The target was a KH domain-containing protein from an unclassified Campylobacter, possibly a single domain of it: MVKEFIFTYAKTIAANPERLEIFVEEKENNLIDIVIMATKIDAGRLIGKSGKIITAIKTIAVNHKNTQKLNYKITVKTFDE

The starting binder was an antibody Fv: VH: QVQLQESGPGLVAPSQSLSITCTVSGFPDSVPGLNWVRQPPGKGLEWLGMIANSEFIRYNSALKSRLSISKDNSKSQVFLKMNSLHTDDTARYYCARTEQQALAYWGQGTTLTVSS VL: DIVLTQSPASLSASVGETVTITCRASGNISFGLAWYQQKQGKSPQLLVYYASNLADGVPSRFSGSGSGTQYSLKINSLQPDDFGSYYCQHGLYIPYTFGGGTKLEIK

This is the structural model for those sequences.
Amino acid sequence: MVKEFIFTYAKTIAANPERLEIFVEEKENNLIDIVIMATKIDAGRLIGKSGKIITAIKTIAVNHKNTQKLNYKITVKTFDE
Amino acid sequence: QVQLQESGPGLVAPSQSLSITCTVSGFPDSVPGLNWVRQPPGKGLEWLGMIANSEFIRYNSALKSRLSISKDNSKSQVFLKMNSLHTDDTARYYCARTEQQALAYWGQGTTLTVSS
Amino acid sequence: DIVLTQSPASLSASVGETVTITCRASGNISFGLAWYQQKQGKSPQLLVYYASNLADGVPSRFSGSGSGTQYSLKINSLQPDDFGSYYCQHGLYIPYTFGGGTKLEIK
């Protein structure tokens, strides 16, 4: 559910939503590592000024109903040069 | 339109190493989400790994110690290397590009036979 | 790792019949499921992504459905060109995995 929320929200923000990729790994200690991979322009949009957009995404993801006690790490990365 | 083409050695002896090249055309200079998949004769598909960018490469956990994926963007090529080959590595090897979290584009595949 | 269990492993059907192939995931994959068709001697081809979206050029007699851990591929009015192997695949979590496949044969 959190992955679907993040991906849907990122598509709404992106100028090129068709180029967004999201990768998810289950790590030890109930950690879910989420990487949003985007164009340079869209990575900037997803991070936002002073990180305000990515912080909002993280806050909403933490407040999303999570009965499994999962921890989330959310990172925005760009495609290569 | 995106096109993928694999090329490889065809026949290799056990214990040697494999190098297969995926040449990609019809896409931007940087290709995200390129995957390697193999299929032994008469069997199912097995995901081997993927490269999303030069700093994001992931492998099938059972094969990780023998695999290496890299790319050369100037040649639009992605490479799969596999060490310490066994006869069980006999398979058709595909490259495939991720789009919308699915493997939307596939090469024709190249057959590797591992035999003494 | 998510294990995908496909059933049936093989299926015989006549032209014009409707068939359903199922894929069960060992954990919730939240619509992160794709279906592929592979004809003898050919590369796999994407049929369905996000559980229910048809890829470009796929006939509307194919449909995907499901949620959570239970997914299905339905083929209405089976055509001779539809025989071959079908695979489900999840792309939600690394590592990605495939189901064991379903071989569809024409009676």

Binder residues are marked VH or VL and numbered sequentially along each chain; unmarked residues belong to the target. All structures and binding effects came from computation rather than experiment.

The site centred on the target's strands. VH Met50, VH Ala52, VH Phe56 and VL Ile94 surrounded Phe23, while VH Arg58 formed a salt bridge with Glu25. VH also reached Thr78 and the loop residue Phe79, and VL met a helix at Lys3 and Glu4. Each variant was compared with the parent sequence, the best design up to that point.

The first variant, VH T98L, replaced a CDR-H3 threonine that grazed Glu21. It was predicted to be damaging. The leucine found no stable partner and the binder shifted, separating VH Pro32 from Phe79 and breaking the hydrogen bond from VH Asn53 to the Thr78 backbone. Those losses probably explained the result.

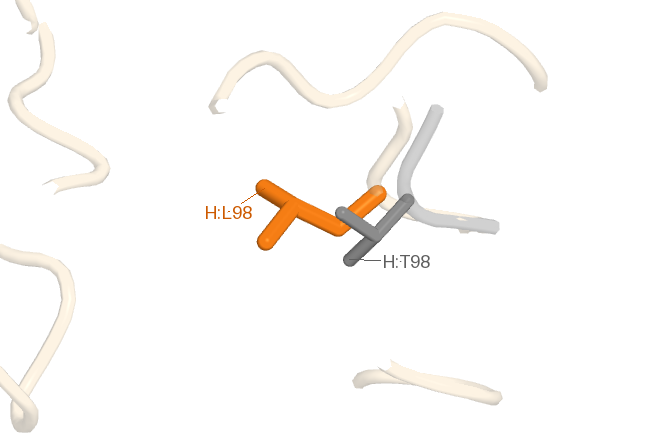
VH T98L, with the old side chain gray and the new one orange; target residues, blue in close-ups, lie too far away to appear here. Only one of the repeated predictions is pictured each time, with dashes for its possible hydrogen bonds; the discussion ignores those that don't recur across predictions.

In CDR-L3, VL I94M changed an isoleucine that lay against Phe23 and Glu25 and paired its backbone with Val24. The prediction was damaging. Methionine added a backbone bond to Ile22 but left Glu25, and the binder moved, losing the Thr78 bond. The gains apparently fell short of the losses.

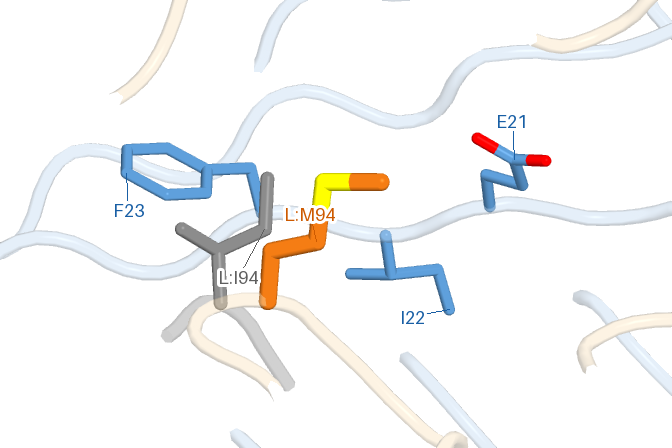
VL I94M beside Glu21, Ile22 and Phe23.

VL S30K put lysine in place of a CDR-L1 serine resting on Glu4. This was predicted to be damaging. Although opposite charges might have attracted, no reliable binding arrangement emerged, leaving the cause unclear.

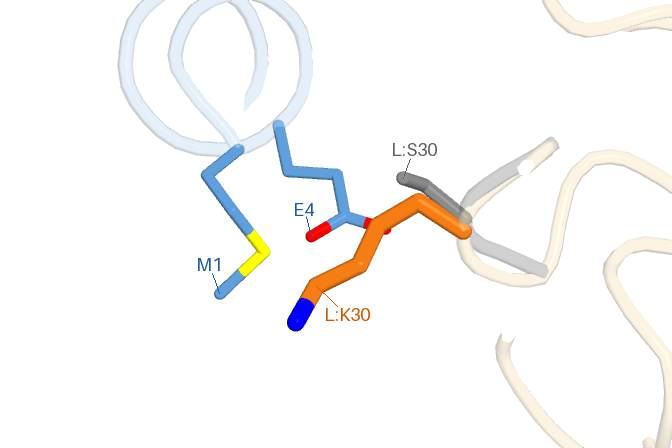
VL S30K overlaid on the parent complex, near Met1 and Glu4.

VH Q101L removed the amide of a CDR-H3 glutamine that brushed Lys3 and Phe7. The computed effect was severely damaging. The complex could not be modelled with confidence, but the position may have needed a polar group.

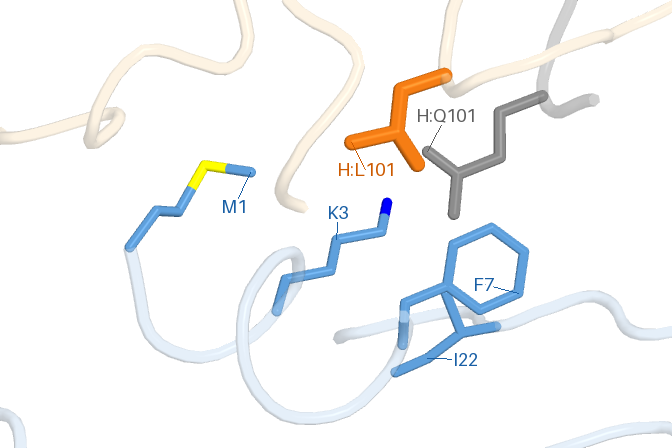
VH Q101L with Met1, Lys3, Phe7 and Ile22.

VL L92K altered a CDR-L3 leucine that contacted Lys3 and hydrogen-bonded to it through its own backbone. It was predicted to be highly damaging. The binder's placement became uncertain, plausibly because the two lysines repelled each other.

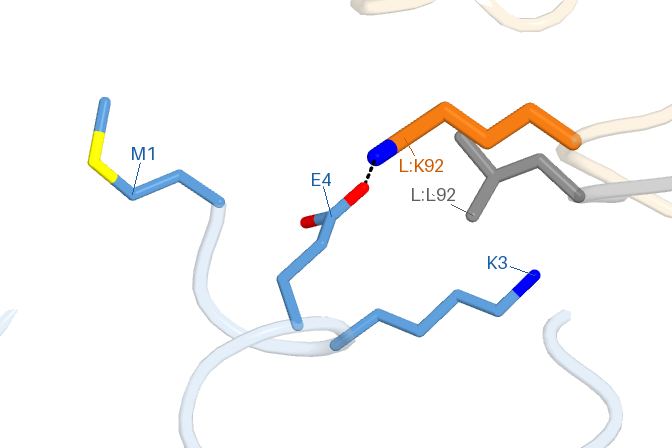
VL L92K near Met1, Lys3 and Glu4.

In CDR-H2, VH F56K replaced a ring covering Phe23, Val35 and Met37. A strongly damaging effect was predicted. No dependable structure resulted; a charged side chain was probably a poor cover for this hydrophobic patch.

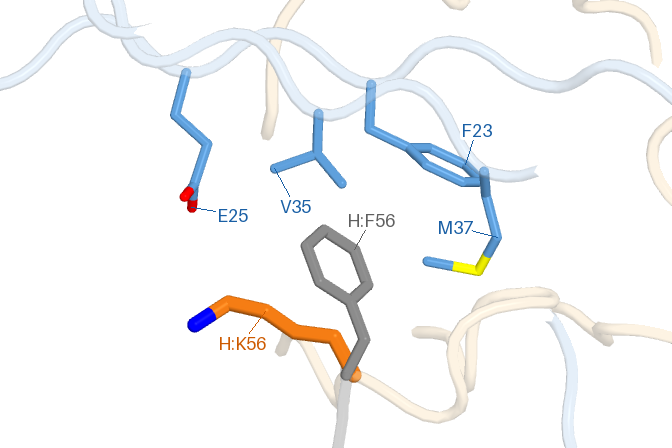
VH F56K overlaid on the parent complex, with Phe23, Glu25, Val35 and Met37.

VL I94K returned to the isoleucine beside Phe23 and Glu25. Lysine was predicted to be tolerated, leaving the parent sequence unchanged. As with methionine, the binder shifted, gained a backbone bond to Ile22 and lost the Thr78 bond. Lysine, however, formed a salt bridge with Glu21, which may have compensated together with new hydrogen bonds elsewhere.

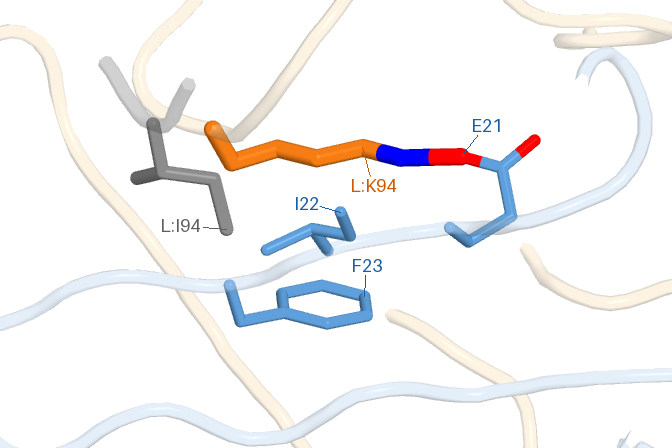
VL I94K beside Glu21, Ile22 and Phe23.

VH P32Y exchanged the CDR-H1 proline lying against Phe79 for tyrosine. The mutation was predicted to be advantageous, and this variant became the parent sequence. Tyrosine kept the Phe79 contact, probably offering it a broader surface. Farther away, VH Gln101 bonded to the Ile22 backbone, VL Phe31 met Glu4 and VL Tyr50 met Phe7, suggesting a closer fit overall.

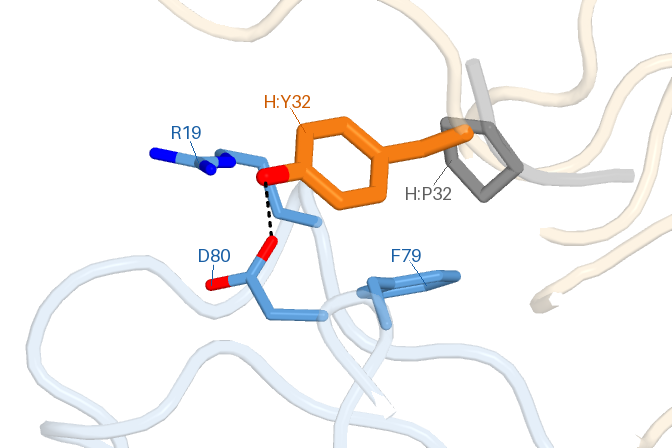
VH P32Y with Arg19, Phe79 and Asp80.

VL F31T shortened the CDR-L1 residue that now leaned on Glu4. The change was predicted to be tolerated but was not kept. Threonine hydrogen-bonded to Glu4, apparently a fair exchange for the ring's packing.

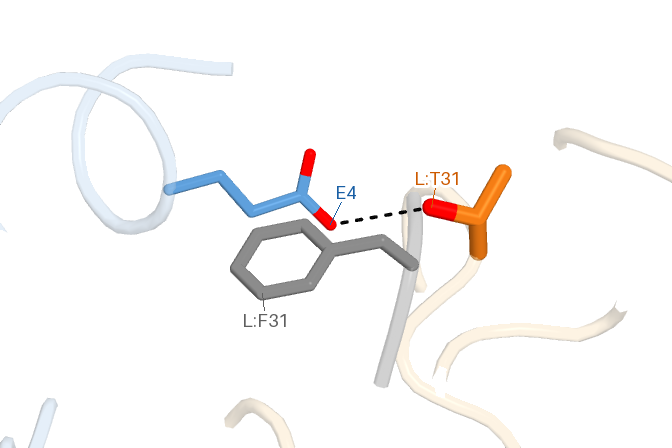
VL F31T next to Glu4.

VL F31M swapped the same ring on Glu4 for a flexible chain. Its predicted effect was neutral, and the parent sequence stood. Methionine touched both Glu4 and Phe7, again suggesting that an aromatic ring was optional here.

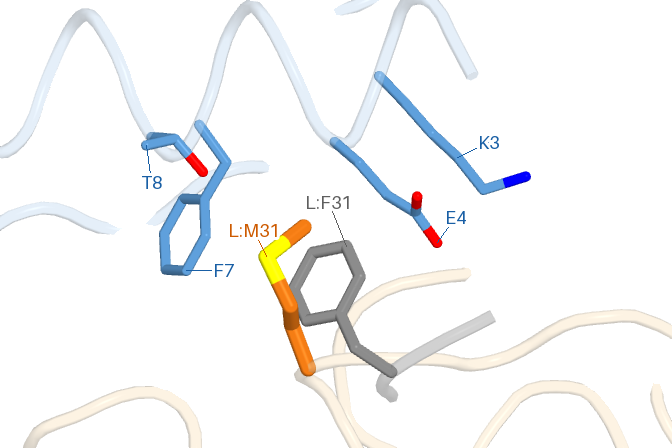
VL F31M with Lys3, Glu4, Phe7 and Thr8.

VH A52V enlarged a CDR-H2 alanine nestled among Phe23, Met37 and Phe79. It was predicted to be damaging. Valine lost Phe23, and VH Gln101 lost its Ile22 bond, although polar contacts formed with Glu21, Lys77 and Asp80. The branched side chain was probably too bulky to seat in the same way.

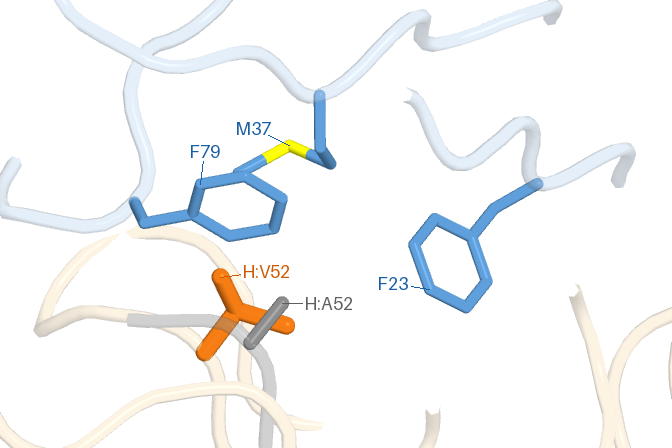
VH A52V among Phe23, Met37 and Phe79.

VH T98L was then made in the parent sequence carrying VH P32Y, where the threonine rested against Glu21. Here it was predicted to be advantageous and was carried forward. Leucine reached both Glu21 and Phe23, the backbones of VH Gln100 and VH Gln101 bonded to Glu21, and VL Phe31 gained Phe7. VH Tyr32 may have steadied the binder so that leucine added packing instead of displacing it. The same mutation thus had opposite predicted effects in two backgrounds.

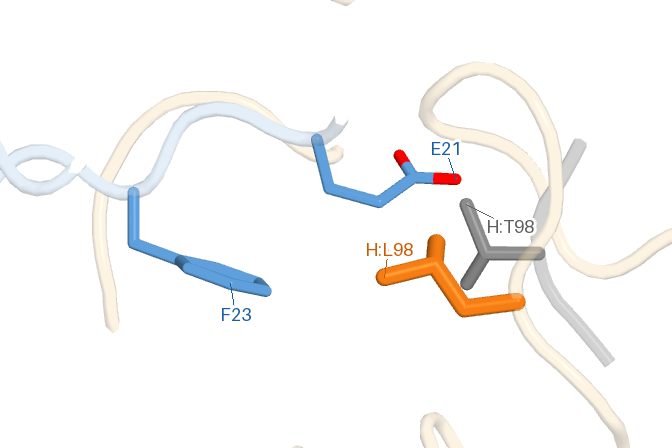
VH T98L beside Glu21 and Phe23.

VH Q101R replaced a glutamine that by now touched Phe7, Glu21 and Ile22, with hydrogen bonds to the latter two. Arginine was predicted to be very damaging. It sat close to Lys3, and the binder moved, losing contacts with Glu21 and Glu4. Charge repulsion likely compounded the loss of the glutamine's bonds.

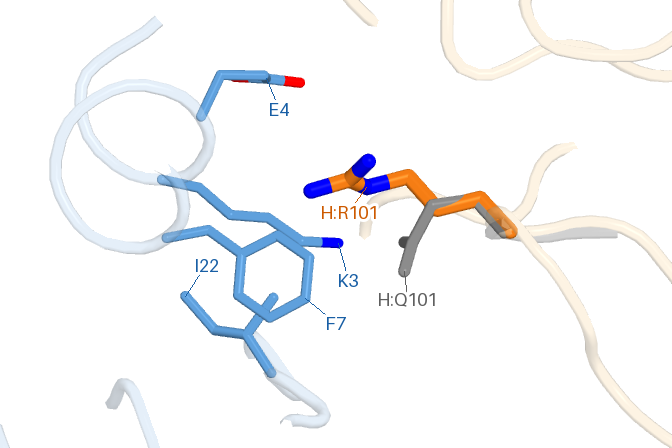
VH Q101R with Lys3, Glu4, Phe7 and Ile22.

VL G32N added a side chain to a CDR-L1 glycine that had no lasting target contact. Predicted to be tolerated, it was not retained. Asparagine bonded to Lys3 and Glu4, but VL Ser30 lost its bond to Glu4 and VL Phe31 its packing there. These and more distant changes seemed to cancel out.

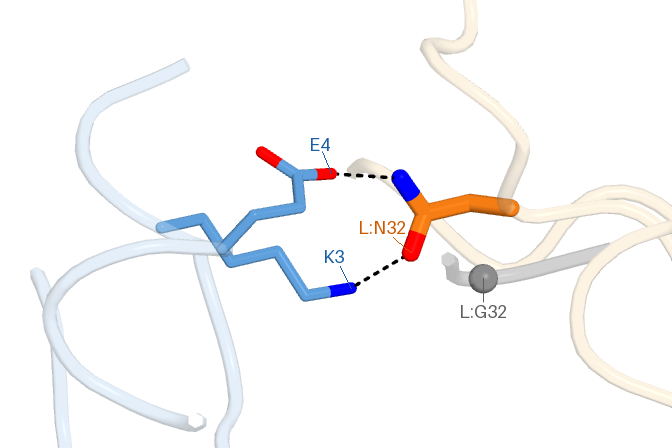
VL G32N near Lys3 and Glu4.

VL I94L substituted an isomer for the isoleucine on Phe23 and Glu25. The prediction was essentially neutral, so isoleucine stayed. Leucine preserved both contacts and the backbone pairing with Val24, which probably explained the similarity.

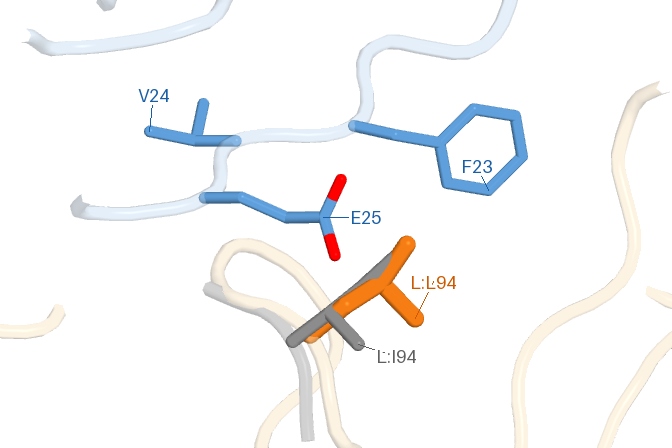
VL I94L along Phe23, Val24 and Glu25.

VH Q101E turned the amide beside Phe7, Glu21 and Ile22 into a carboxylate. This was predicted to be severely damaging. No trustworthy complex emerged, but glutamate's side chain could not have donated a hydrogen bond to the Ile22 backbone, and Glu21 may have repelled it.

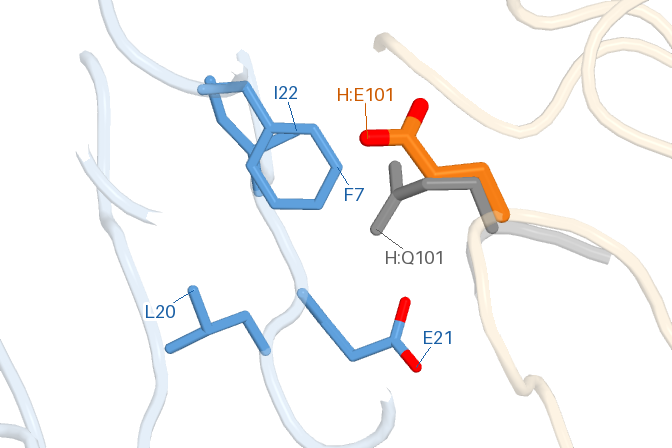
VH Q101E overlaid on the parent complex, with Phe7, Leu20, Glu21 and Ile22.

VH Y32L replaced the tyrosine that lay on Phe79 and, in this parent sequence, hydrogen-bonded to Arg19. The predicted result was strongly damaging. Leucine still reached Phe79 but lost Arg19, and other binder residues lost contacts with Met37, Ile22 and Val24. Hydrophobic contact alone appeared insufficient, although the roles of the ring and hydroxyl were not separated.

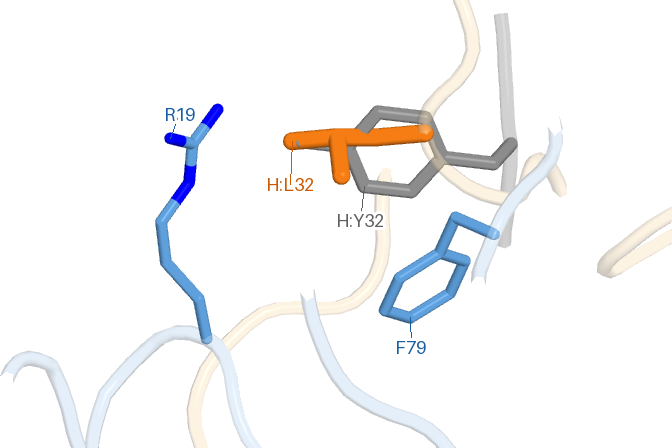
VH Y32L with Arg19 and Phe79.

The best design was VH P32Y + VH T98L, a combination predicted to be highly advantageous over the start, with an interface modelled at moderate confidence: VH: QVQLQESGPGLVAPSQSLSITCTVSGFPDSVYGLNWVRQPPGKGLEWLGMIANSEFIRYNSALKSRLSISKDNSKSQVFLKMNSLHTDDTARYYCARLEQQALAYWGQGTTLTVSS VL: DIVLTQSPASLSASVGETVTITCRASGNISFGLAWYQQKQGKSPQLLVYYASNLADGVPSRFSGSGSGTQYSLKINSLQPDDFGSYYCQHGLYIPYTFGGGTKLEIK

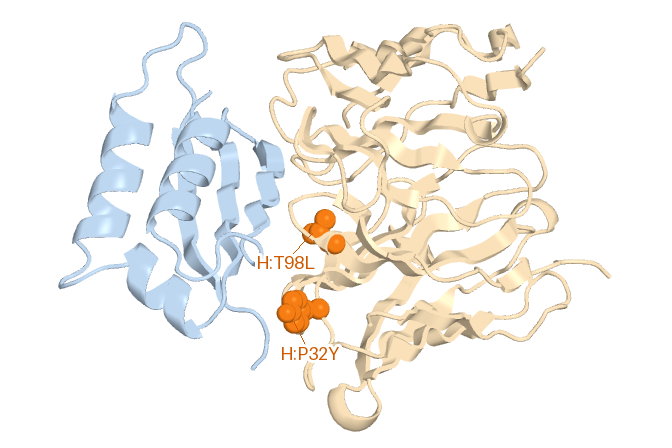
The final complex, with the target pale blue, the binder pale orange and the side chains of VH P32Y + VH T98L as orange spheres.

Overall, the predictions favored hydrophobic cover over Phe23, Val35 and Met37, supplied by the ring of VH Phe56 and a small residue at VH position 52. They favored tyrosine at VH position 32, facing Phe79 and Arg19, and leucine at VH position 98 only once that tyrosine was present. VH position 101 called for neutral, hydrogen-bonding glutamine, since hydrophobic, positive and negative replacements all fared far worse.

VL contributed backbone pairing with Val24 and allowed more variety. VL position 94 accepted isoleucine, leucine or lysine, though not methionine, and VL positions 31 and 32 tolerated the changes tried. The predictions argued against lysine on the hydrophobic patch, and against positive charge near the Lys3 helix at VL position 30, VL position 92 or VH position 101.